Reshaping a nanobody against a bacterial Appr-1-p processing domain

The target is a bacterial Appr-1-p processing domain protein, and the binder is a nanobody of 118 residues. The structures here are all models, so every effect on binding is a prediction rather than a measurement.

Target sequence: MEVTQGDITKLKVDAIVNAANTTLRGGGGVDGAIHRAAGPGLDVACAKFGGCATGEARITPGFNLPATFIIHTPGPVWQGGHHHEASLLANSYRNSLQLAVANGCRTVAFPSISTGVYAYPLDQAAPLAIATIQHFLGNNSQLDRVTMVCFDARTYAAYQRALEQN

Starting nanobody: QVQLVESGGGLVQAGGSLRLSCAASGSISSIIFMGWYRQAPGKERELVAAITDDGGSTYYADSVKGRFTISRDNAKNTVYLQMNSLKPEDTAVYYCAALNALDSRIYWGQGTQVTVSS

Residues are numbered sequentially along each chain, not by an antibody numbering scheme. The nanobody sits across target helices and neighboring strands. Its CDR1 residues I32 and F33 meet the helix carrying V44, A45, K48 and F49, while D53 and D54 in CDR2 form salt bridges with the target's K48. CDR3 runs from the target's F49, past the strand at R58 and I59, to the helix ending in A102 and N103. Framework residues join in, with L47 against the target's P61 and F63, and W108 against its F69.

Each design makes one replacement in the running best, which to begin with is the starting nanobody.

S104T, in CDR3, decreases predicted affinity sharply. The serine lies against the target's R58 and L99, hydrogen bonds to the backbone of I59, and uses its own backbone to bond with the target's N103. With threonine, the nanobody cannot be placed on the target reliably. The hydroxyl is still available, so the likely trouble is an extra methyl group in a tight space.

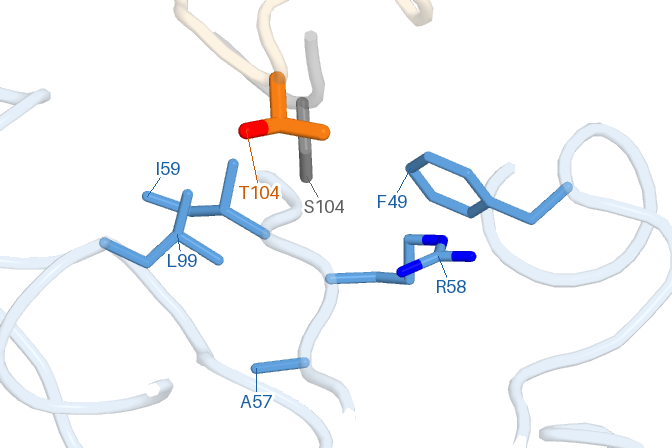
S104T beside target residues R58, I59 and L99, with the old side chain in gray, the new one in orange and the target in blue. Only one of the repeated predictions is pictured each time, with dashes for its possible hydrogen bonds; some don't hold up in repeat predictions, and the text doesn't count them.

L99P, near the start of CDR3, makes a much poorer predicted binder. The nanobody's leucine rests against the target's F49, and the proline version yields no trustworthy model of the complex. Proline has less reach and restricts the backbone, so it may both withdraw a hydrophobic contact and bend the loop.

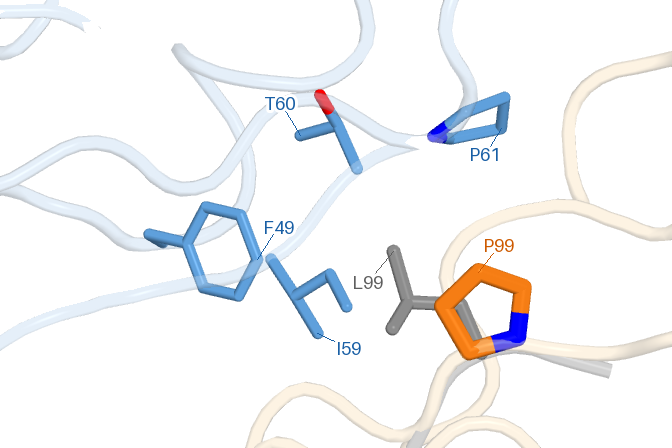
L99P with target residues F49, I59, T60 and P61.

With I32D in CDR1, predicted affinity falls steeply. Isoleucine touches the target's K48 and F49, whereas aspartate leaves the binding arrangement uncertain. A negative charge near a lysine might look attractive, but this spot probably depends on a well-fitted nonpolar side chain against the aromatic ring and the lysine's carbon stem.

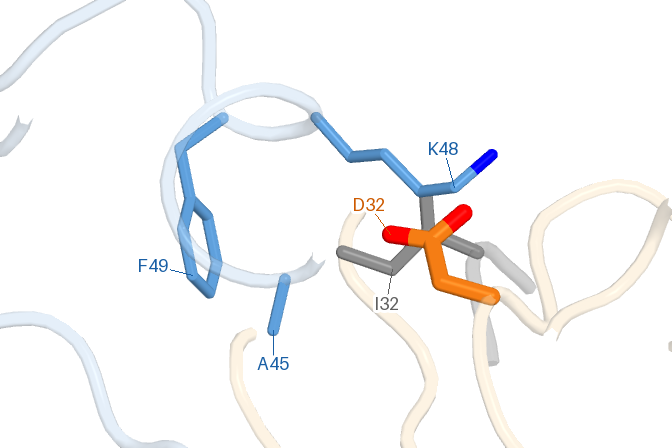
I32D with target residues A45, K48 and F49.

D54Y, in CDR2, also brings a large decrease in predicted affinity. The aspartate forms a salt bridge with the target's K48, and no dependable complex emerges with tyrosine. Losing the charge pair is a plausible cause, though the bulk of the ring could contribute too.

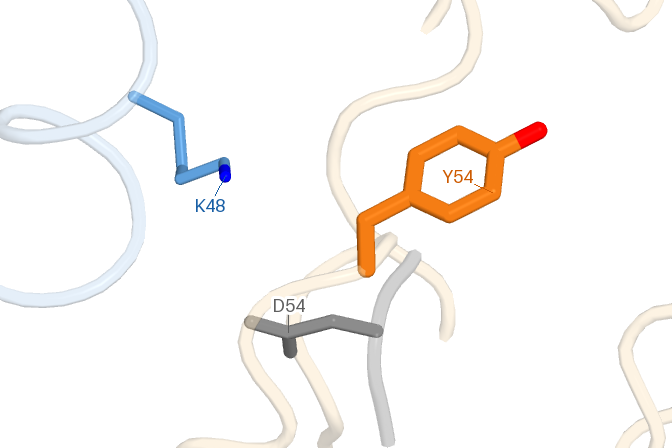
D54Y beside the target's K48.

A101K, in CDR3, gives a far better predicted binder and becomes the running best. Alanine contacts the target's F49, and so does lysine, with no new partner. Lysine's long carbon chain may cover more of the ring while leaving its charged tip in water, but the contacts alone do not account for so large a gain.

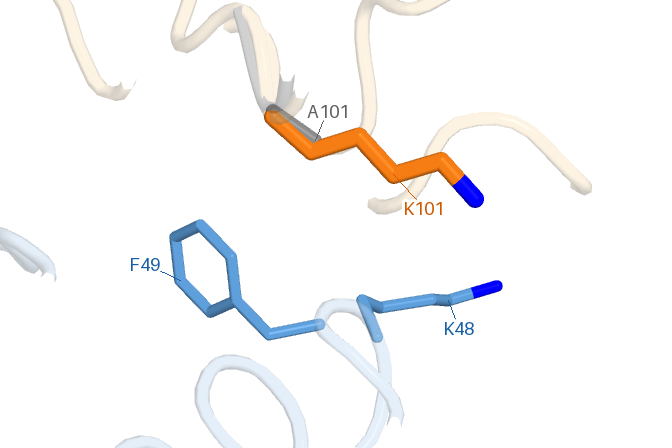
A101K with target residues K48 and F49.

I32L, made with K101 now in place, lowers predicted affinity greatly. Leucine reaches the same target residues as isoleucine, K48 and F49, so the loss is not visible in the contacts. The two side chains differ only in where they branch. Taken with the aspartate result, this suggests that the position needs isoleucine's particular shape as well as its hydrophobicity.

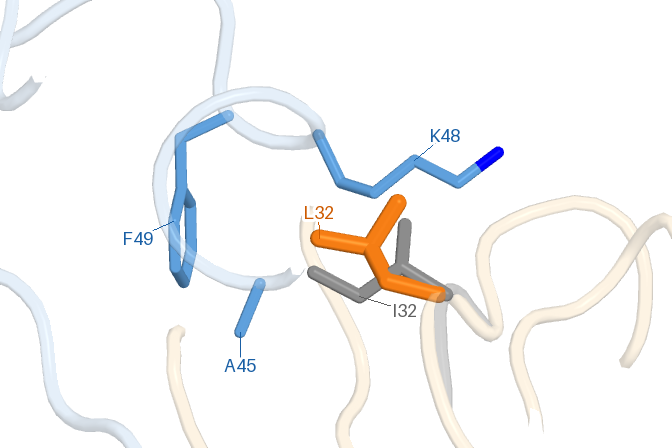
I32L with target residues A45, K48 and F49.

R105I, in CDR3, increases predicted affinity and is carried forward. The arginine hydrogen bonded to the backbone of the target's A102 in the starting design, but in the running best it only grazes A102 and N103. Isoleucine settles against A102, and the neighboring nanobody residue I106 gains contact with the target's I59. A compact nonpolar group seems to suit the small alanine surface better than a long, charged one.

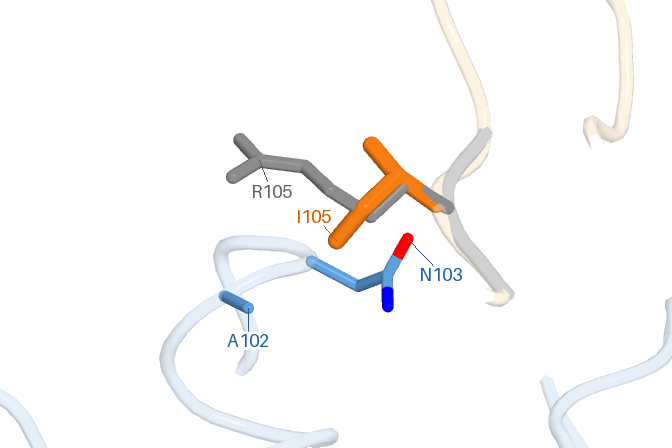
R105I with target residues A102 and N103.

F33V, in CDR1, leaves predicted affinity about the same, so phenylalanine stays for now. In the running best its ring lies against the target's A45 and F63. Valine just brushes A45, and the nanobody's L47 loses contact with the target's P61. Since shedding these contacts costs so little, the ring is probably not an anchor.

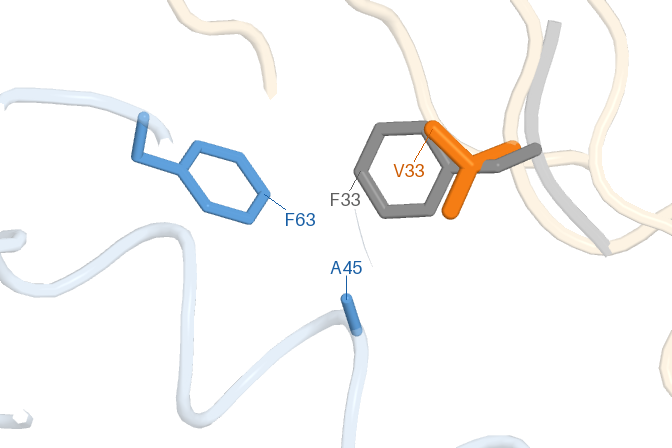
F33V with target residues A45 and F63.

K101P produces a much poorer predicted binder. Proline still touches the target's F49, as lysine does, but the surroundings shift: the nanobody's I32 loses F49 and its L47 loses P61, while its Y59 gains contact with the target's N64. Proline may reshape CDR3 enough to unsettle the group around F49. Alanine, lysine and proline all reach that ring, so simply touching it is not what separates them.

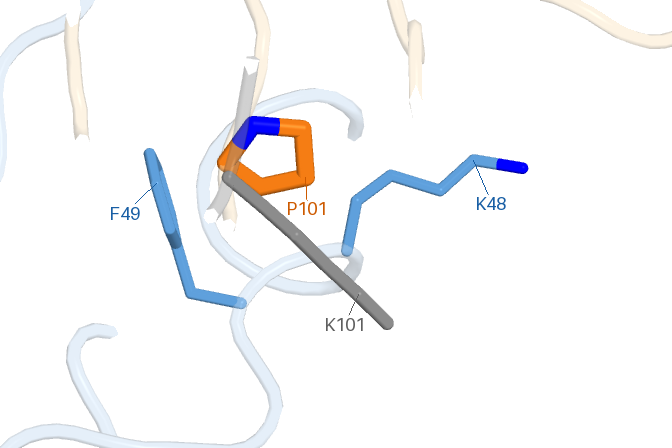
K101P with target residues K48 and F49.

F33L raises predicted affinity, and this design takes over as the running best. Leucine trades phenylalanine's contacts with the target's A45 and F63 for one with P61. Elsewhere, the nanobody's L99 gains the target's I59 and its L47 lets go of P61. Leucine may offer a useful middle size, reaching farther than valine while fitting more easily than a rigid ring.

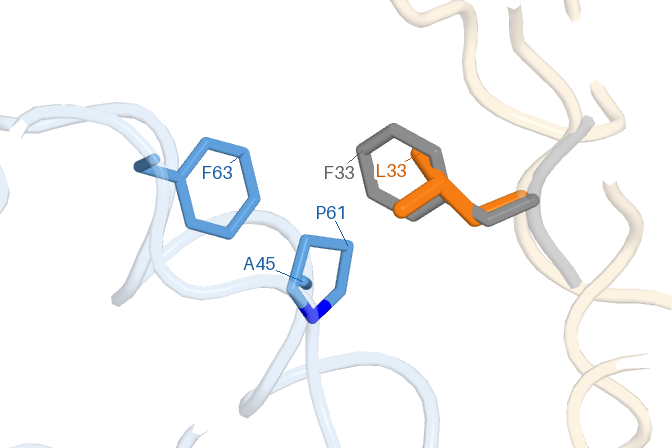
F33L with target residues A45, P61 and F63.

I105L makes no real difference to predicted affinity and is not kept. Both side chains rest against the target's A102. The same exchange was costly at nanobody position 32, but this site appears to accept either branching pattern.

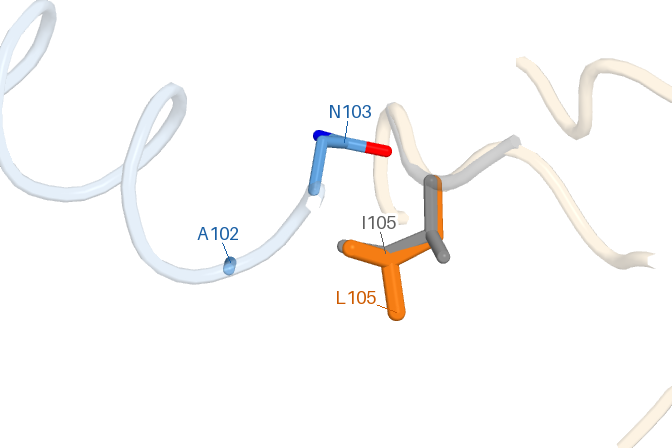
I105L with target residues A102 and N103.

After S57D in CDR2, predicted affinity is essentially unchanged, and serine is retained. Serine only skims the target's V44 in the running best, and aspartate makes fuller contact. A carboxylate has little to offer a valine, which may be why the closer approach brings no benefit.

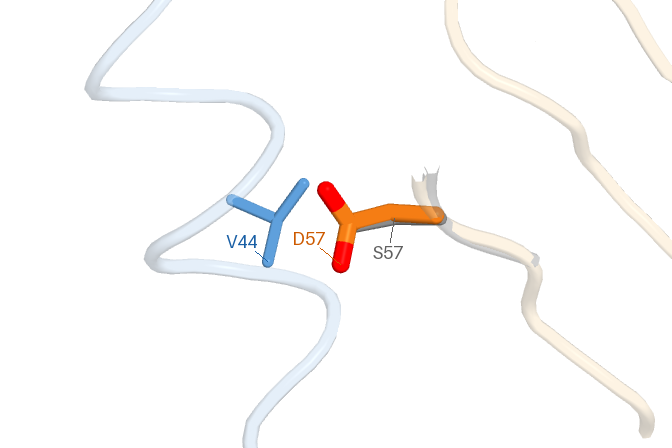
S57D beside the target's V44.

T52D, also in CDR2, is neither a better nor a poorer predicted binder, so threonine stays. Aspartate keeps threonine's contact with the target's K48 and adds a salt bridge to it. The nanobody's L47 and S57 also pick up contacts with the target's P61 and V44, respectively. K48 is already paired with the nanobody's D53 and D54, and another acid may repay no more than the cost of shedding water and crowding like charges.

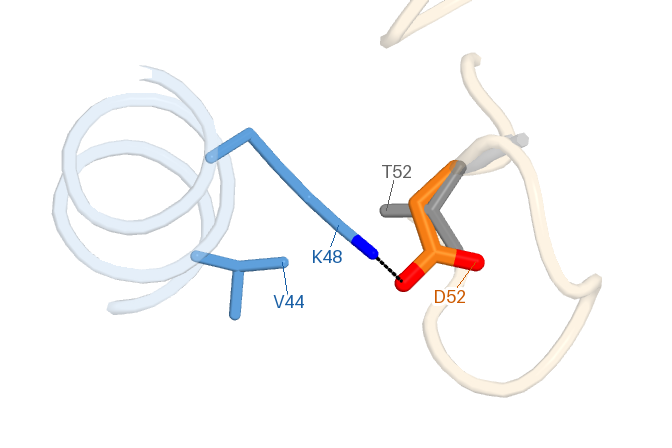
T52D with target residues V44 and K48.

I105N decreases predicted affinity. Asparagine gives up isoleucine's contact with the target's A102 and forms a hydrogen bond with N103 instead. That bond probably competes with water and fails to replace the nonpolar contact. This fits the whole series here, in which isoleucine and leucine are preferred over the charged and polar side chains.

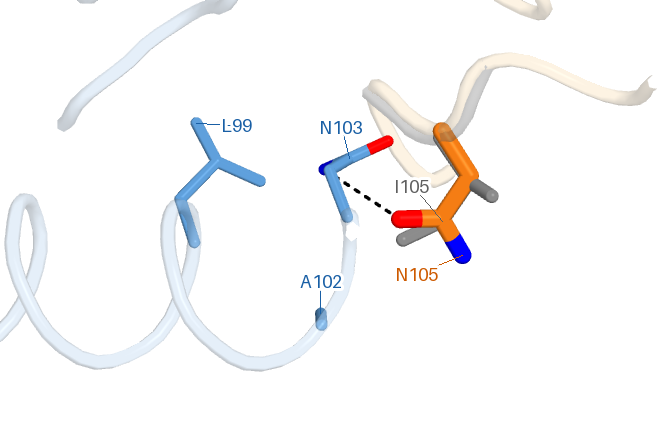
I105N with target residues L99, A102 and N103.

I106G, in CDR3, causes a large drop in predicted affinity. Isoleucine sits against the target's I59 and F69, and its backbone hydrogen bonds to N103. Glycine preserves the bond but loses the side-chain contacts. The nanobody's E44 also moves away from the like-charged target residue D14, which is not enough to compensate. The hydrophobic side chain appears to be important, although glycine may loosen the loop as well.

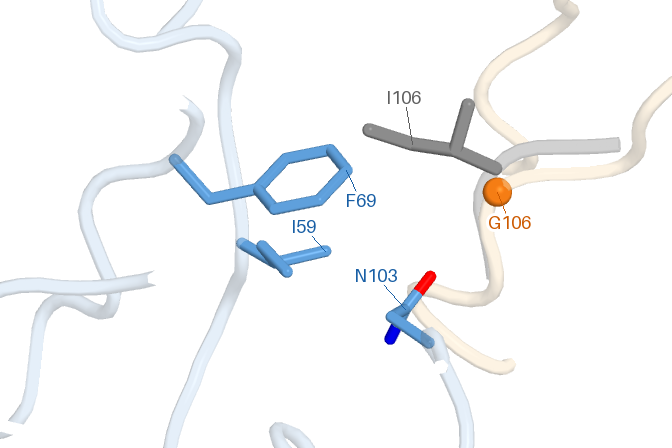
I106G with target residues I59, F69 and N103.

L99M yields a poorer predicted binder. The nanobody's leucine now spans the target's F49 and I59. Methionine keeps F49 but exchanges I59 for T60, and the nanobody's S104 loses contact with the target's R58. Considered alongside proline, this suggests that leucine's size and branched tip fit the gap between helix and strand particularly well.

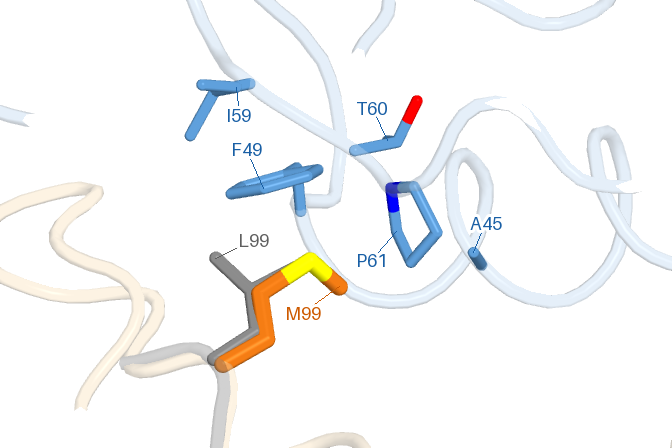
L99M with target residues F49, I59, T60 and P61.

With D103R in CDR3, predicted affinity decreases. Aspartate and arginine alike make only glancing contact with the target's L99, so direct contacts explain little. The nanobody's own L99 loses the target's I59, while its L47 regains P61. Reversing the charge may act indirectly, through the shape or electrostatics of the loop.

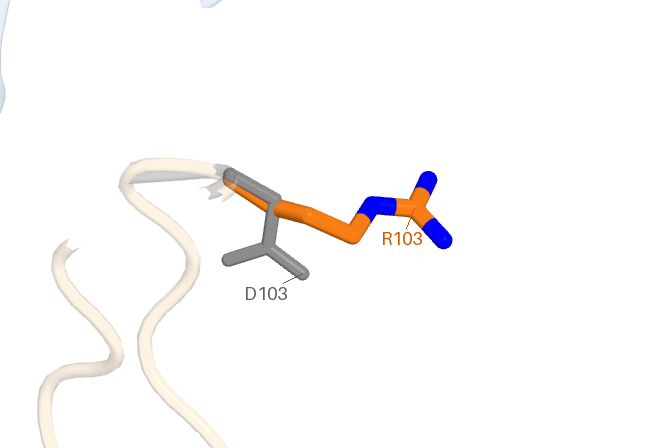
D103R, with no target residue near enough to be drawn.

L33M holds predicted affinity roughly level, and leucine is kept. Methionine leaves the target's P61 for A45 and F63, and the nanobody's L99 loses contact with the target's I59. Those two contacts therefore seem unlikely to explain the earlier gain from leucine on their own. A medium-sized, nonaromatic hydrophobic side chain may matter more here than exactly which neighbors it reaches.

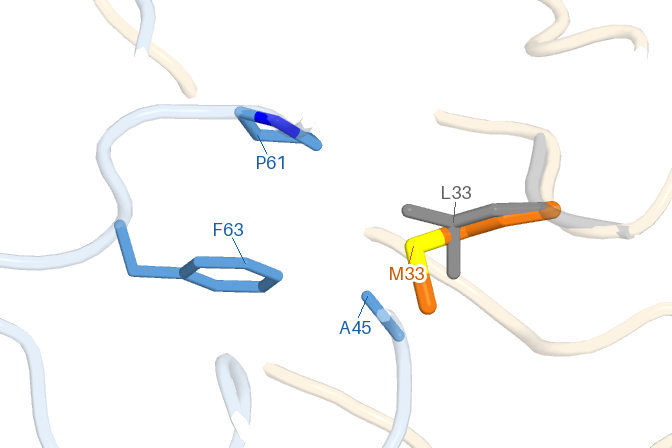
L33M with target residues A45, P61 and F63.

The best design overall carries F33L, A101K and R105I. It is a far better predicted binder than the starting nanobody, and its interface is modeled with confidence.

Final nanobody: QVQLVESGGGLVQAGGSLRLSCAASGSISSIILMGWYRQAPGKERELVAAITDDGGSTYYADSVKGRFTISRDNAKNTVYLQMNSLKPEDTAVYYCAALNKLDSIIYWGQGTQVTVSS

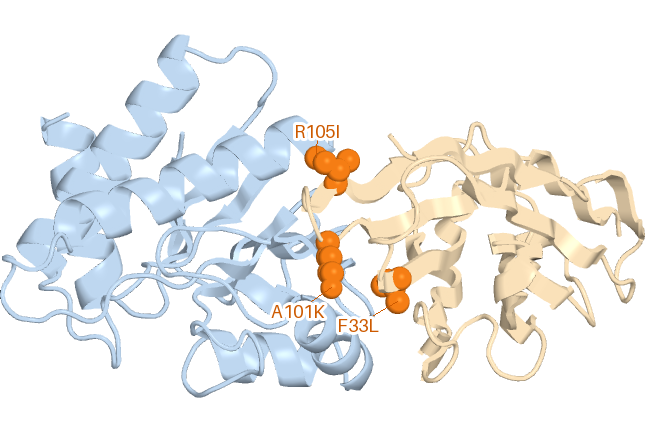
The whole final complex, with the target in pale blue, the nanobody in pale orange and the side chains that differ from the start as orange spheres.

For this target, the predictions favor closely fitted hydrophobic contacts around its F49, I59 and F69. On the nanobody, that means isoleucine at 32, leucine at 99 and isoleucine at 106, with lysine at 101 alongside F49. They also favor a small serine at 104, where it bonds to the backbone of the target's strand, and an aspartate at 54, which joins D53 in pairing with the target's K48. Aspartate is preferred over arginine at nanobody position 103 despite making little contact.

There is more freedom at nanobody position 33, where leucine or methionine serves, and at 105, where isoleucine or leucine covers the target's A102. The predictions argue against proline at 99 or 101, stripping the side chain from 106, polar residues at 32 or 105, and even conservative replacements at 32, 99 and 104. Extra acids at 52 and 57 bring no predicted gain: on this surface, a new salt bridge or hydrogen bond appears to be worth less than a side chain that fits.